# Designing a minibinder for an Actinophytocola helix-turn-helix protein

The target is a helix-turn-helix protein from Actinophytocola, or possibly one domain of it.

Target sequence: MNASALPAELTDGRVNRAVGEELRRLREARGLSRAQFVGLLPSGIGDRTLLSYEHGTRQLTLMRFAELSWALEVEAPILFARGLQRARVLVEHLTLTVDLLALLVDTRVTFRPLAQWARNTLNEHPNGIVEVEPAVVRNLARFIGCSPRELADYLARFAPDGCADERKLAGLPQ

Starting binder: MASTNFIKIIYKVLDRIIKRVLKKLKLSHKKHKDDDDDDDDDDDDDDDDDDDDDDDDDDDDVNLTFVLIKIFKLLKSS

Here is the predicted structure of the unmutated complex.
């Protein structure tokens, strides 16, 4: 297996850091301090250890990742995909989670043709958070006249953040 | 639409590995199921206390980088 020429982004720690950041954001969206959150964990890890995971300075084992995902009530593959999106790794293969409200305030000329699609999509997803499949990215890229990778890189920038977390946590239309 | 090939590959790899992890947790968890589920099996879960490494497990306690590499290879082989 000649995957020895692995892309550097797979091994340089950015995915571990991005997953850690996603863990922190999800914990904060639930209003939990690190001390409160570790109290929910069967493993009994400490506050400092959780901090290391959130900052990406300690490697997450799959076992620990599964435990943290479970405690946050997010499916592990979905959380992992969100980490990949934040790290910009394999984004041409991901279903991207996009905050349409953040996208609509972006004024980048190259991607302005997305605005009508985003407005139409927002009408169908009132909280403004949408999952964009790779096939949809390819179709939009064809419409815009850019490569699917270029569009995927652009869309990946609009991962849900603090404001989007508040809308998502409430589970309500804005 | 949960029908994308990439999500299925992620689920496939994670499902196999997560089932092994859950089996390990389930054995310690269910057998000592009084309350906190934190009995002595924490020995395997204390990998974060001692600059632990995942040396106590081969395949079942791999890190996320390993999972990512497996996903990449599956994408390349398709």
């Amino acid at each position: 297996m000649n995957a020895s020429a692995l892309p550097a982004e797979l091994t340089d720690g950015r995915v571990n850091r991005a997953v850690g950041e996603e863990l922190r954001r999800l914990r904060e969206a639930r209003g939990l301090s690190r001390a409160q959150f570790v109290g929910l964990l069967p493993s009994g890890i400490g506050d400092r250890t959780l901090l290391s995971y959130e900052h990406g300075t300690r490697q997450l084992t799959l076992m620990r990742f599964a435990e943290l995902s479970w405690a946050l009530e997010v499916e592990a593959p979905i959380l992992f995909a969100r980490g990949l999106q934040r790290a910009r790794v394999l984004v041409e293969h991901l279903t991207l989670t996009v905050d349409l409200l953040a996208l609509l305030v972006d004024t980048r000329v190259t991607f302005r043709p997305l605005a009508q699609w985003a407005r139409n999509t927002l009408n169908e997803h009132p909280n403004g958070i949408v999952e964009v499949e790779p096939a949809v990215v390819r179709n939009l890229a064809r419409f815009i006249g850019c490569s699917p990778r270029e569009l995927a890189d652009y869309l990946a920038r609009f991962a849900p953040d603090g404001c989007a977390d508040e809308r998502k946590l409430a589970g309500l239309p804005q | 639409m949960a029908s994308t090939n990439f999500i299925k590959i992620i689920y496939k790899v994670l499902d196999r590995i997560i089932k092994r992890v859950l089996k390990k947790l389930k054995l310690s968890h269910k057998k000592h199921k009084d309350d906190d589920d934190d009995d002595d099996d924490d020995d395997d879960d204390d990998d974060d206390d001692d600059d632990d490494d995942d040396d106590d497990d081969d395949d079942d306690d791999v890190n996320l980088t390993f999972v990512l590499i497996k996903i990449f290879k599956l994408l390349k082989s398709s």

All structures and binding outcomes here are computational predictions, not assay results.

## L64M

Problem: Does L64M, in the binder's C-terminal helix, improve the modelled fit to the target?

Solution: No, predicted binding worsens. L64 nestles against target V19, L60, F65 and F80 and forms a backbone hydrogen bond with L60. The methionine design cannot be placed reliably, suggesting that this site prefers leucine's branched shape to a longer, flexible chain.

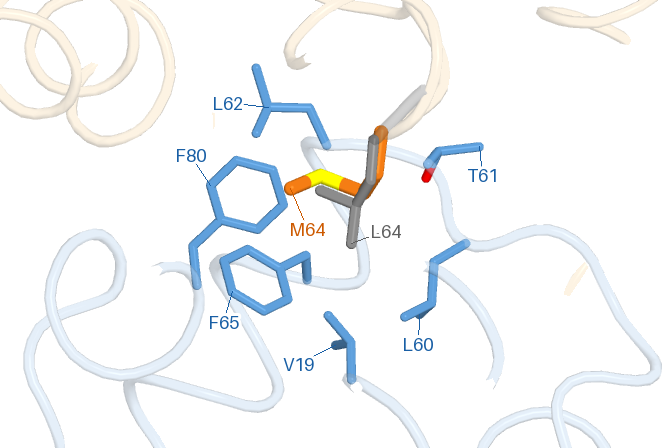
L64M near target V19, L60, F65 and F80, with the old side chain gray, the new one orange and target residues blue. Here and below, any dashes link polar atoms that lie close in one sampled model; the description keeps to bonds found in a majority of the models.

## D45N

Problem: Should D45N, in the binder's long acidic loop, go into an affinity-maturation round?

Solution: It is optional; predicted binding seems unaffected. Neither aspartate nor asparagine keeps any hold on the target, so this charge appears dispensable.

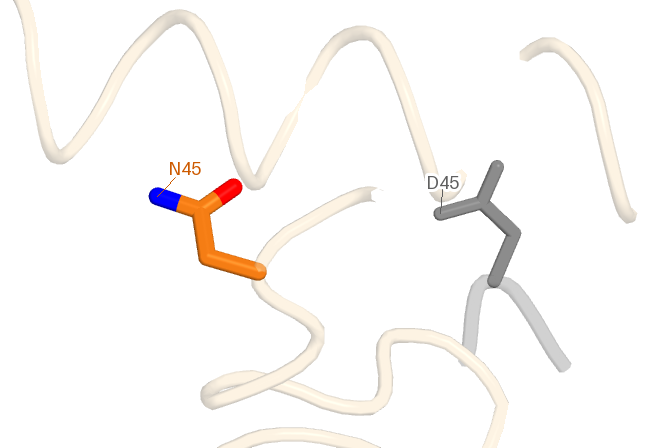
D45N, with no target residue close enough to draw.

## M1S

Problem: In the model, does M1S at the binder's N-terminus tighten or loosen the complex?

Solution: Neither; the modelled complex is about as stable. Methionine has no lasting target contact to lose, and serine adds none.

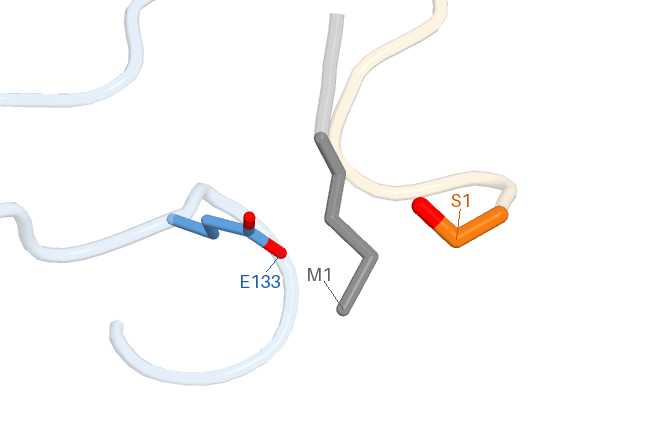
M1S near target E133.

## L68Q

Problem: Can I order L68Q, in the binder's C-terminal helix, without worrying about predicted binding?

Solution: No, binding is expected to drop sharply. L68 lies among target L10, V15, F80, L84 and V89, and with glutamine the model finds no convincing arrangement. These nonpolar side chains probably cannot repay a polar amide for giving up its hydrogen bonds to water.

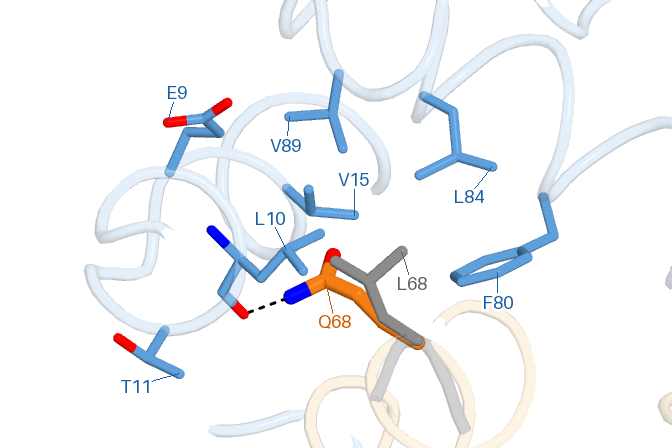
L68Q near target L10, V15, F80 and V89.

## F72Q

Problem: Does F72Q, a helical turn further along the binder, improve modelled complementarity?

Solution: No, predicted binding worsens. The F72 ring rests against target L6, P7 and L10, while the glutamine design's position is uncertain. Losing a broad hydrophobic face is a plausible cause.

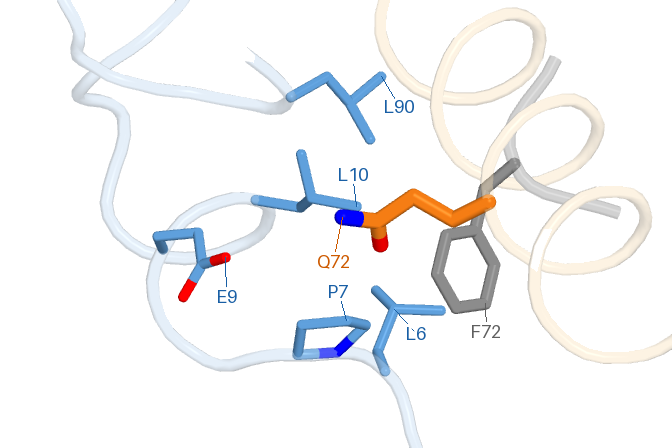
F72Q near target L6, P7 and L10.

## D52S

Problem: Should D52S, in the binder's acidic loop, join the maturation round?

Solution: Either choice is reasonable; predicted binding hardly moves. The residue has no persistent target partner before or after the substitution.

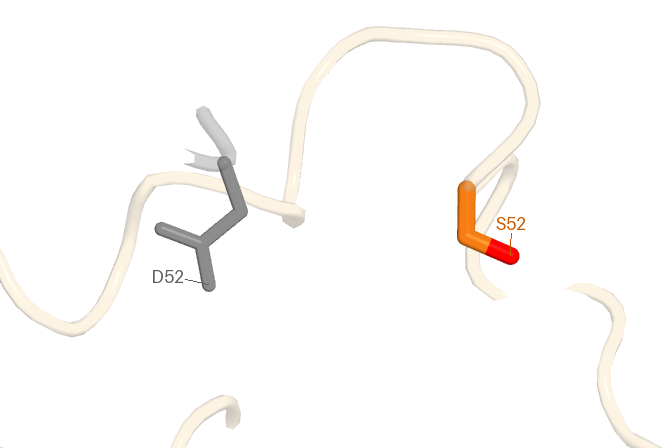
D52S, with no target residue in drawing range.

## N63R

Problem: Does N63R, just before the binder's C-terminal helix, tighten or loosen the modelled complex?

Solution: It loosens the modelled complex. N63 hydrogen-bonds to target Q59, whereas the arginine design yields no trustworthy placement. Arginine can also donate hydrogen bonds, but its length and charge may suit this spot less well than a compact amide.

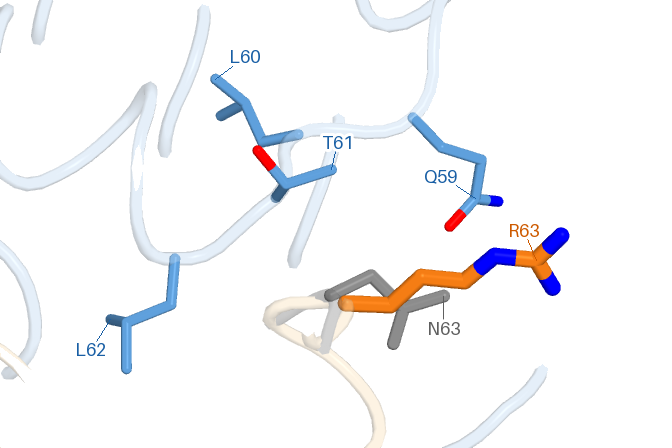
N63R near target Q59, L60, T61 and L62.

## K73E

Problem: Can I order K73E, in the binder's C-terminal helix, and expect to keep binding?

Solution: No, predicted binding falls. K73 has no consistent target contact, yet reversing its charge leaves the model unsure where the binder sits. The contacts do not explain this result.

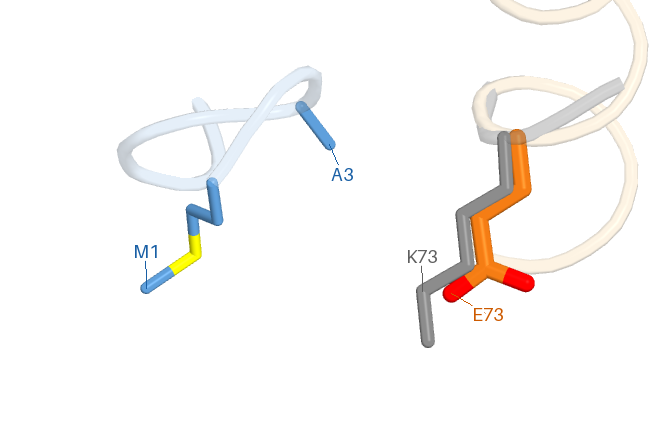
K73E near target M1 and A3.

## D46G

Problem: Does D46G, in the binder's acidic loop, improve the modelled fit?

Solution: No, predicted binding is essentially unchanged. Glycine removes a charge and frees the backbone, but neither residue engages the target steadily.

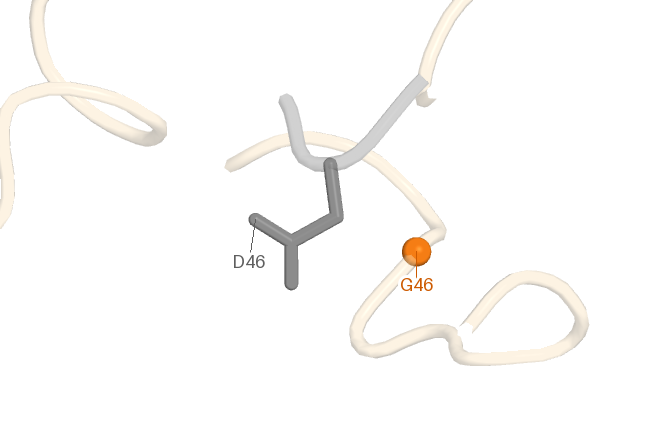
D46G, with no target residue near enough to show.

## D47S

Problem: Should the neighbouring binder substitution D47S go forward for maturation?

Solution: It is optional; predicted binding stays about level. Position 47 makes no durable target contact in either form. Elsewhere, the hydrogen bond to target Q59 passes from binder N63 to T65, apparently an even trade.

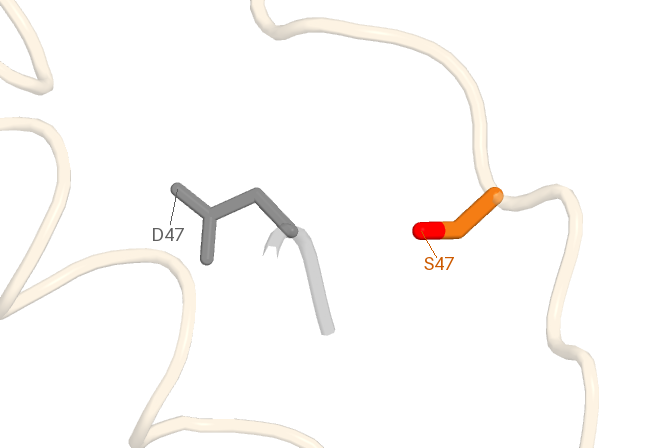
D47S, with no target residue close enough to appear.

## I71K

Problem: Does I71K, in the binder's C-terminal helix, tighten or loosen the computed complex?

Solution: It loosens the computed complex greatly. I71 leans on target F80, and the lysine design has no dependable binding mode. Binder L14, L64, V67 and L68 also meet F80, so the substitution probably pushes a charge into a shared hydrophobic core.

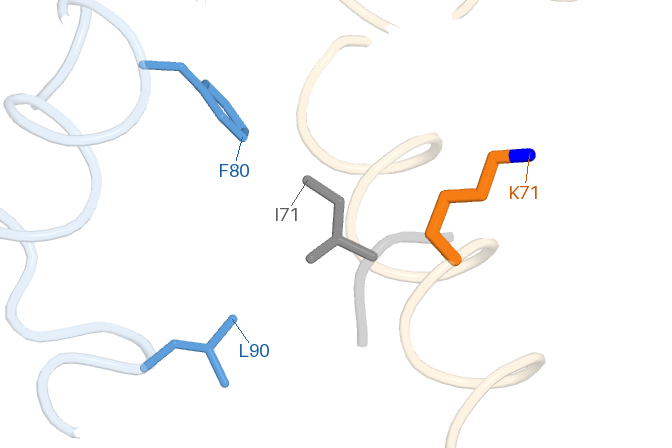
I71K near target F80 and L90.

## F72L

Problem: Can I order the binder substitution F72L without worrying about predicted binding?

Solution: No, binding is predicted to drop. The ring that covers target L6, P7 and L10 is gone, and the model cannot settle on a pose. Since leucine and glutamine both fall short, this site seems to need phenylalanine's size or flatness as well as its hydrophobicity.

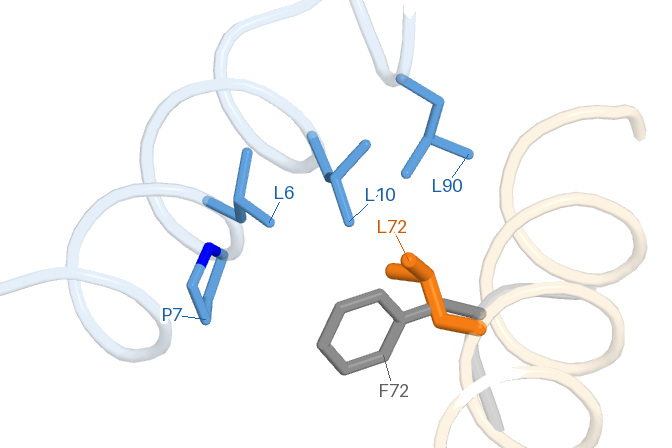
F72L near target L6, P7, L10 and L90.

## V62F

Problem: Does V62F, near the end of the binder's loop, improve modelled complementarity?

Solution: No, predicted binding remains about the same. Both residues touch target L62 and form a backbone hydrogen bond with it, while binder I10 newly reaches target F80. A backbone bond depends little on the side chain, which may explain the tolerance.

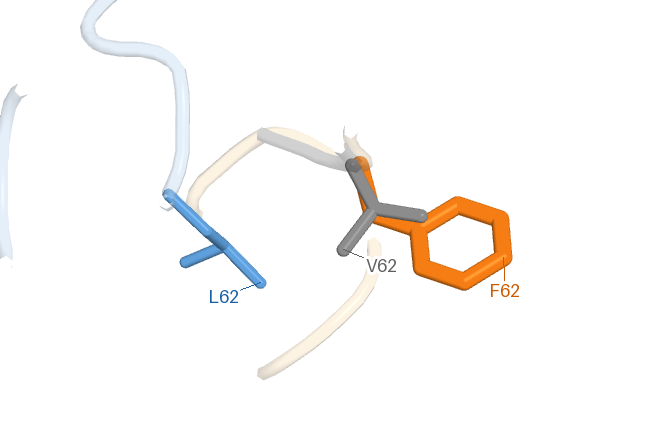
V62F beside target L62.

## L14D

Problem: Should L14D, in the binder's first helix, enter the maturation round?

Solution: No; it seems to undermine predicted binding. L14 sits against target P77 and F80, and the aspartate design cannot be positioned with confidence. A short, charged side chain is probably costly to bury on this nonpolar surface.

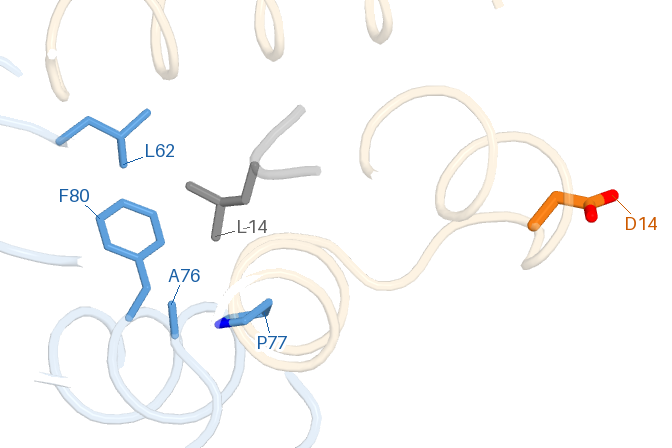
L14D overlaid on the earlier pose, near target L62, A76, P77 and F80.

## F6L

Problem: Does F6L, at the start of the binder's first helix, tighten or loosen the modelled complex?

Solution: It tightens the modelled complex greatly. F6 touches target L84, L90, H93 and L94; leucine gives up L84 and keeps the rest. Meanwhile binder I10 gains target F80 and A81, and binder F72 gains target L90. The smaller side chain may let its neighbours settle closer. This design replaces the starting binder as the running best.

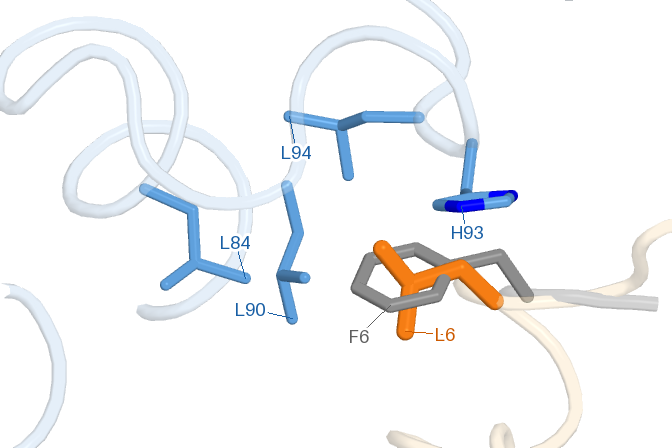
F6L near target L84, L90, H93 and L94.

## L68F

Problem: Can I order L68F on top of F6L without worrying about predicted binding?

Solution: No, binding is expected to fall steeply. In the running best, L68 meets target L10, V15 and F80. Phenylalanine adds L84, V89 and L90 but loses V15, while binder L14 parts from target F80 and binder T65 from target T11. The ring may wedge the surfaces apart. Together with L68Q, this points to a site selective for both size and hydrophobicity.

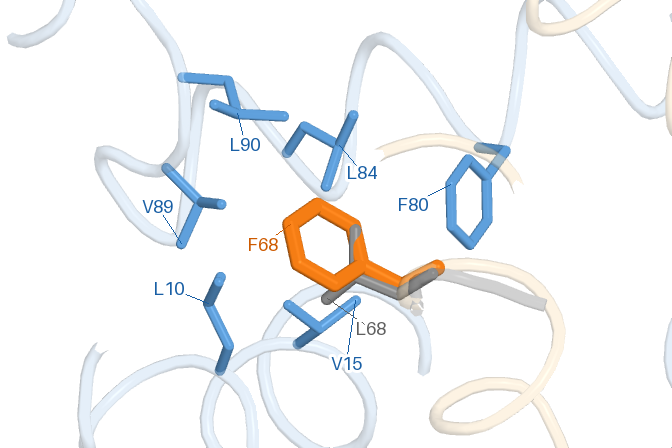
L68F near target L10, V15, F80, L84, V89 and L90.

## L14M

Problem: Does L14M, added to the F6L binder, improve modelled complementarity?

Solution: Yes, predicted binding improves. Methionine keeps leucine's contacts with target P77 and F80 and extends to L62, F65 and A76. Binder I7 gains target P77 and I78, binder I18 exchanges target A66 and A76 for M63, and binder V62 stops resting against target L62. Unlike aspartate, methionine is nonpolar, and its reach seems to fill this site better than leucine does. The substitution joins F6L in the running best.

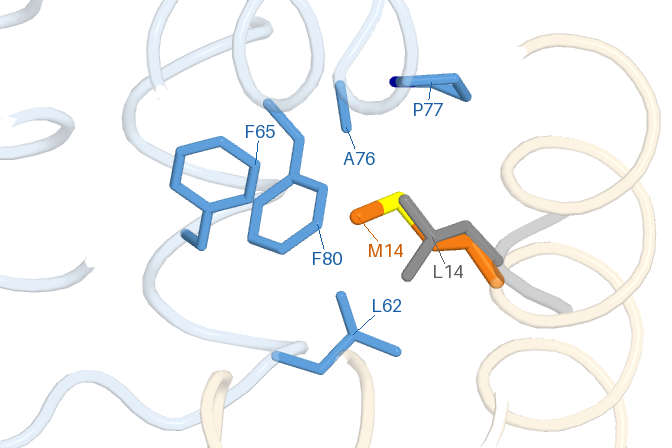
L14M near target L62, F65, A76, P77 and F80.

## What the target wants from a binder

The best design overall carries F6L and L14M. Its interface is confidently modelled, and it is predicted to bind far better than the starting binder.

Final binder: MASTNLIKIIYKVMDRIIKRVLKKLKLSHKKHKDDDDDDDDDDDDDDDDDDDDDDDDDDDDVNLTFVLIKIFKLLKSS

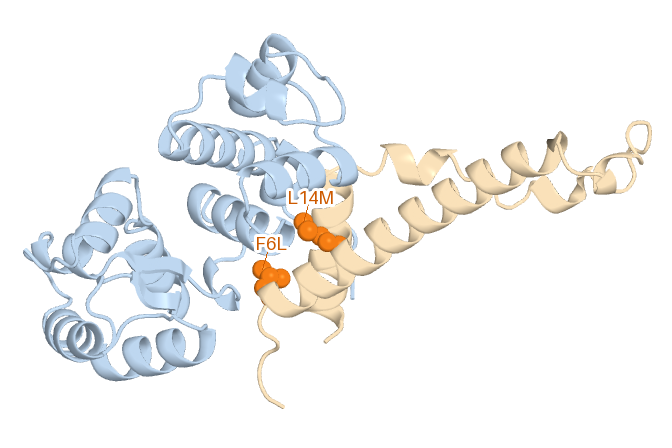
The final complex, with the target pale blue, the binder pale orange and the substituted side chains as orange spheres.

The predictions favor two binder helices presenting well-fitted nonpolar side chains around target F80. In the first helix, they favor leucine over phenylalanine at position 6, against target L90, H93 and L94, and methionine at 14, reaching from target P77 to F65. In the C-terminal helix, they favor leucine at 64 and 68, isoleucine at 71 beside target F80, and phenylalanine at 72 over target L6, P7 and L10.

Hydrogen bonds border this core, including binder Y11 to target E75, binder N63 to target Q59, and the backbone bonds from binder positions 62 and 64 to target L62 and L60. The N-terminal residue, the tested acidic loop positions and the side chain at 62 appear tolerant, though substitutions there bring no predicted gain.

The predictions argue against polar or charged side chains at binder positions 14, 68, 71 and 72, and against arginine at 63 or glutamate at 73. They also disfavor methionine at 64, phenylalanine at 68 and leucine at 72: a hydrophobic side chain still needs the size and shape that suit its site.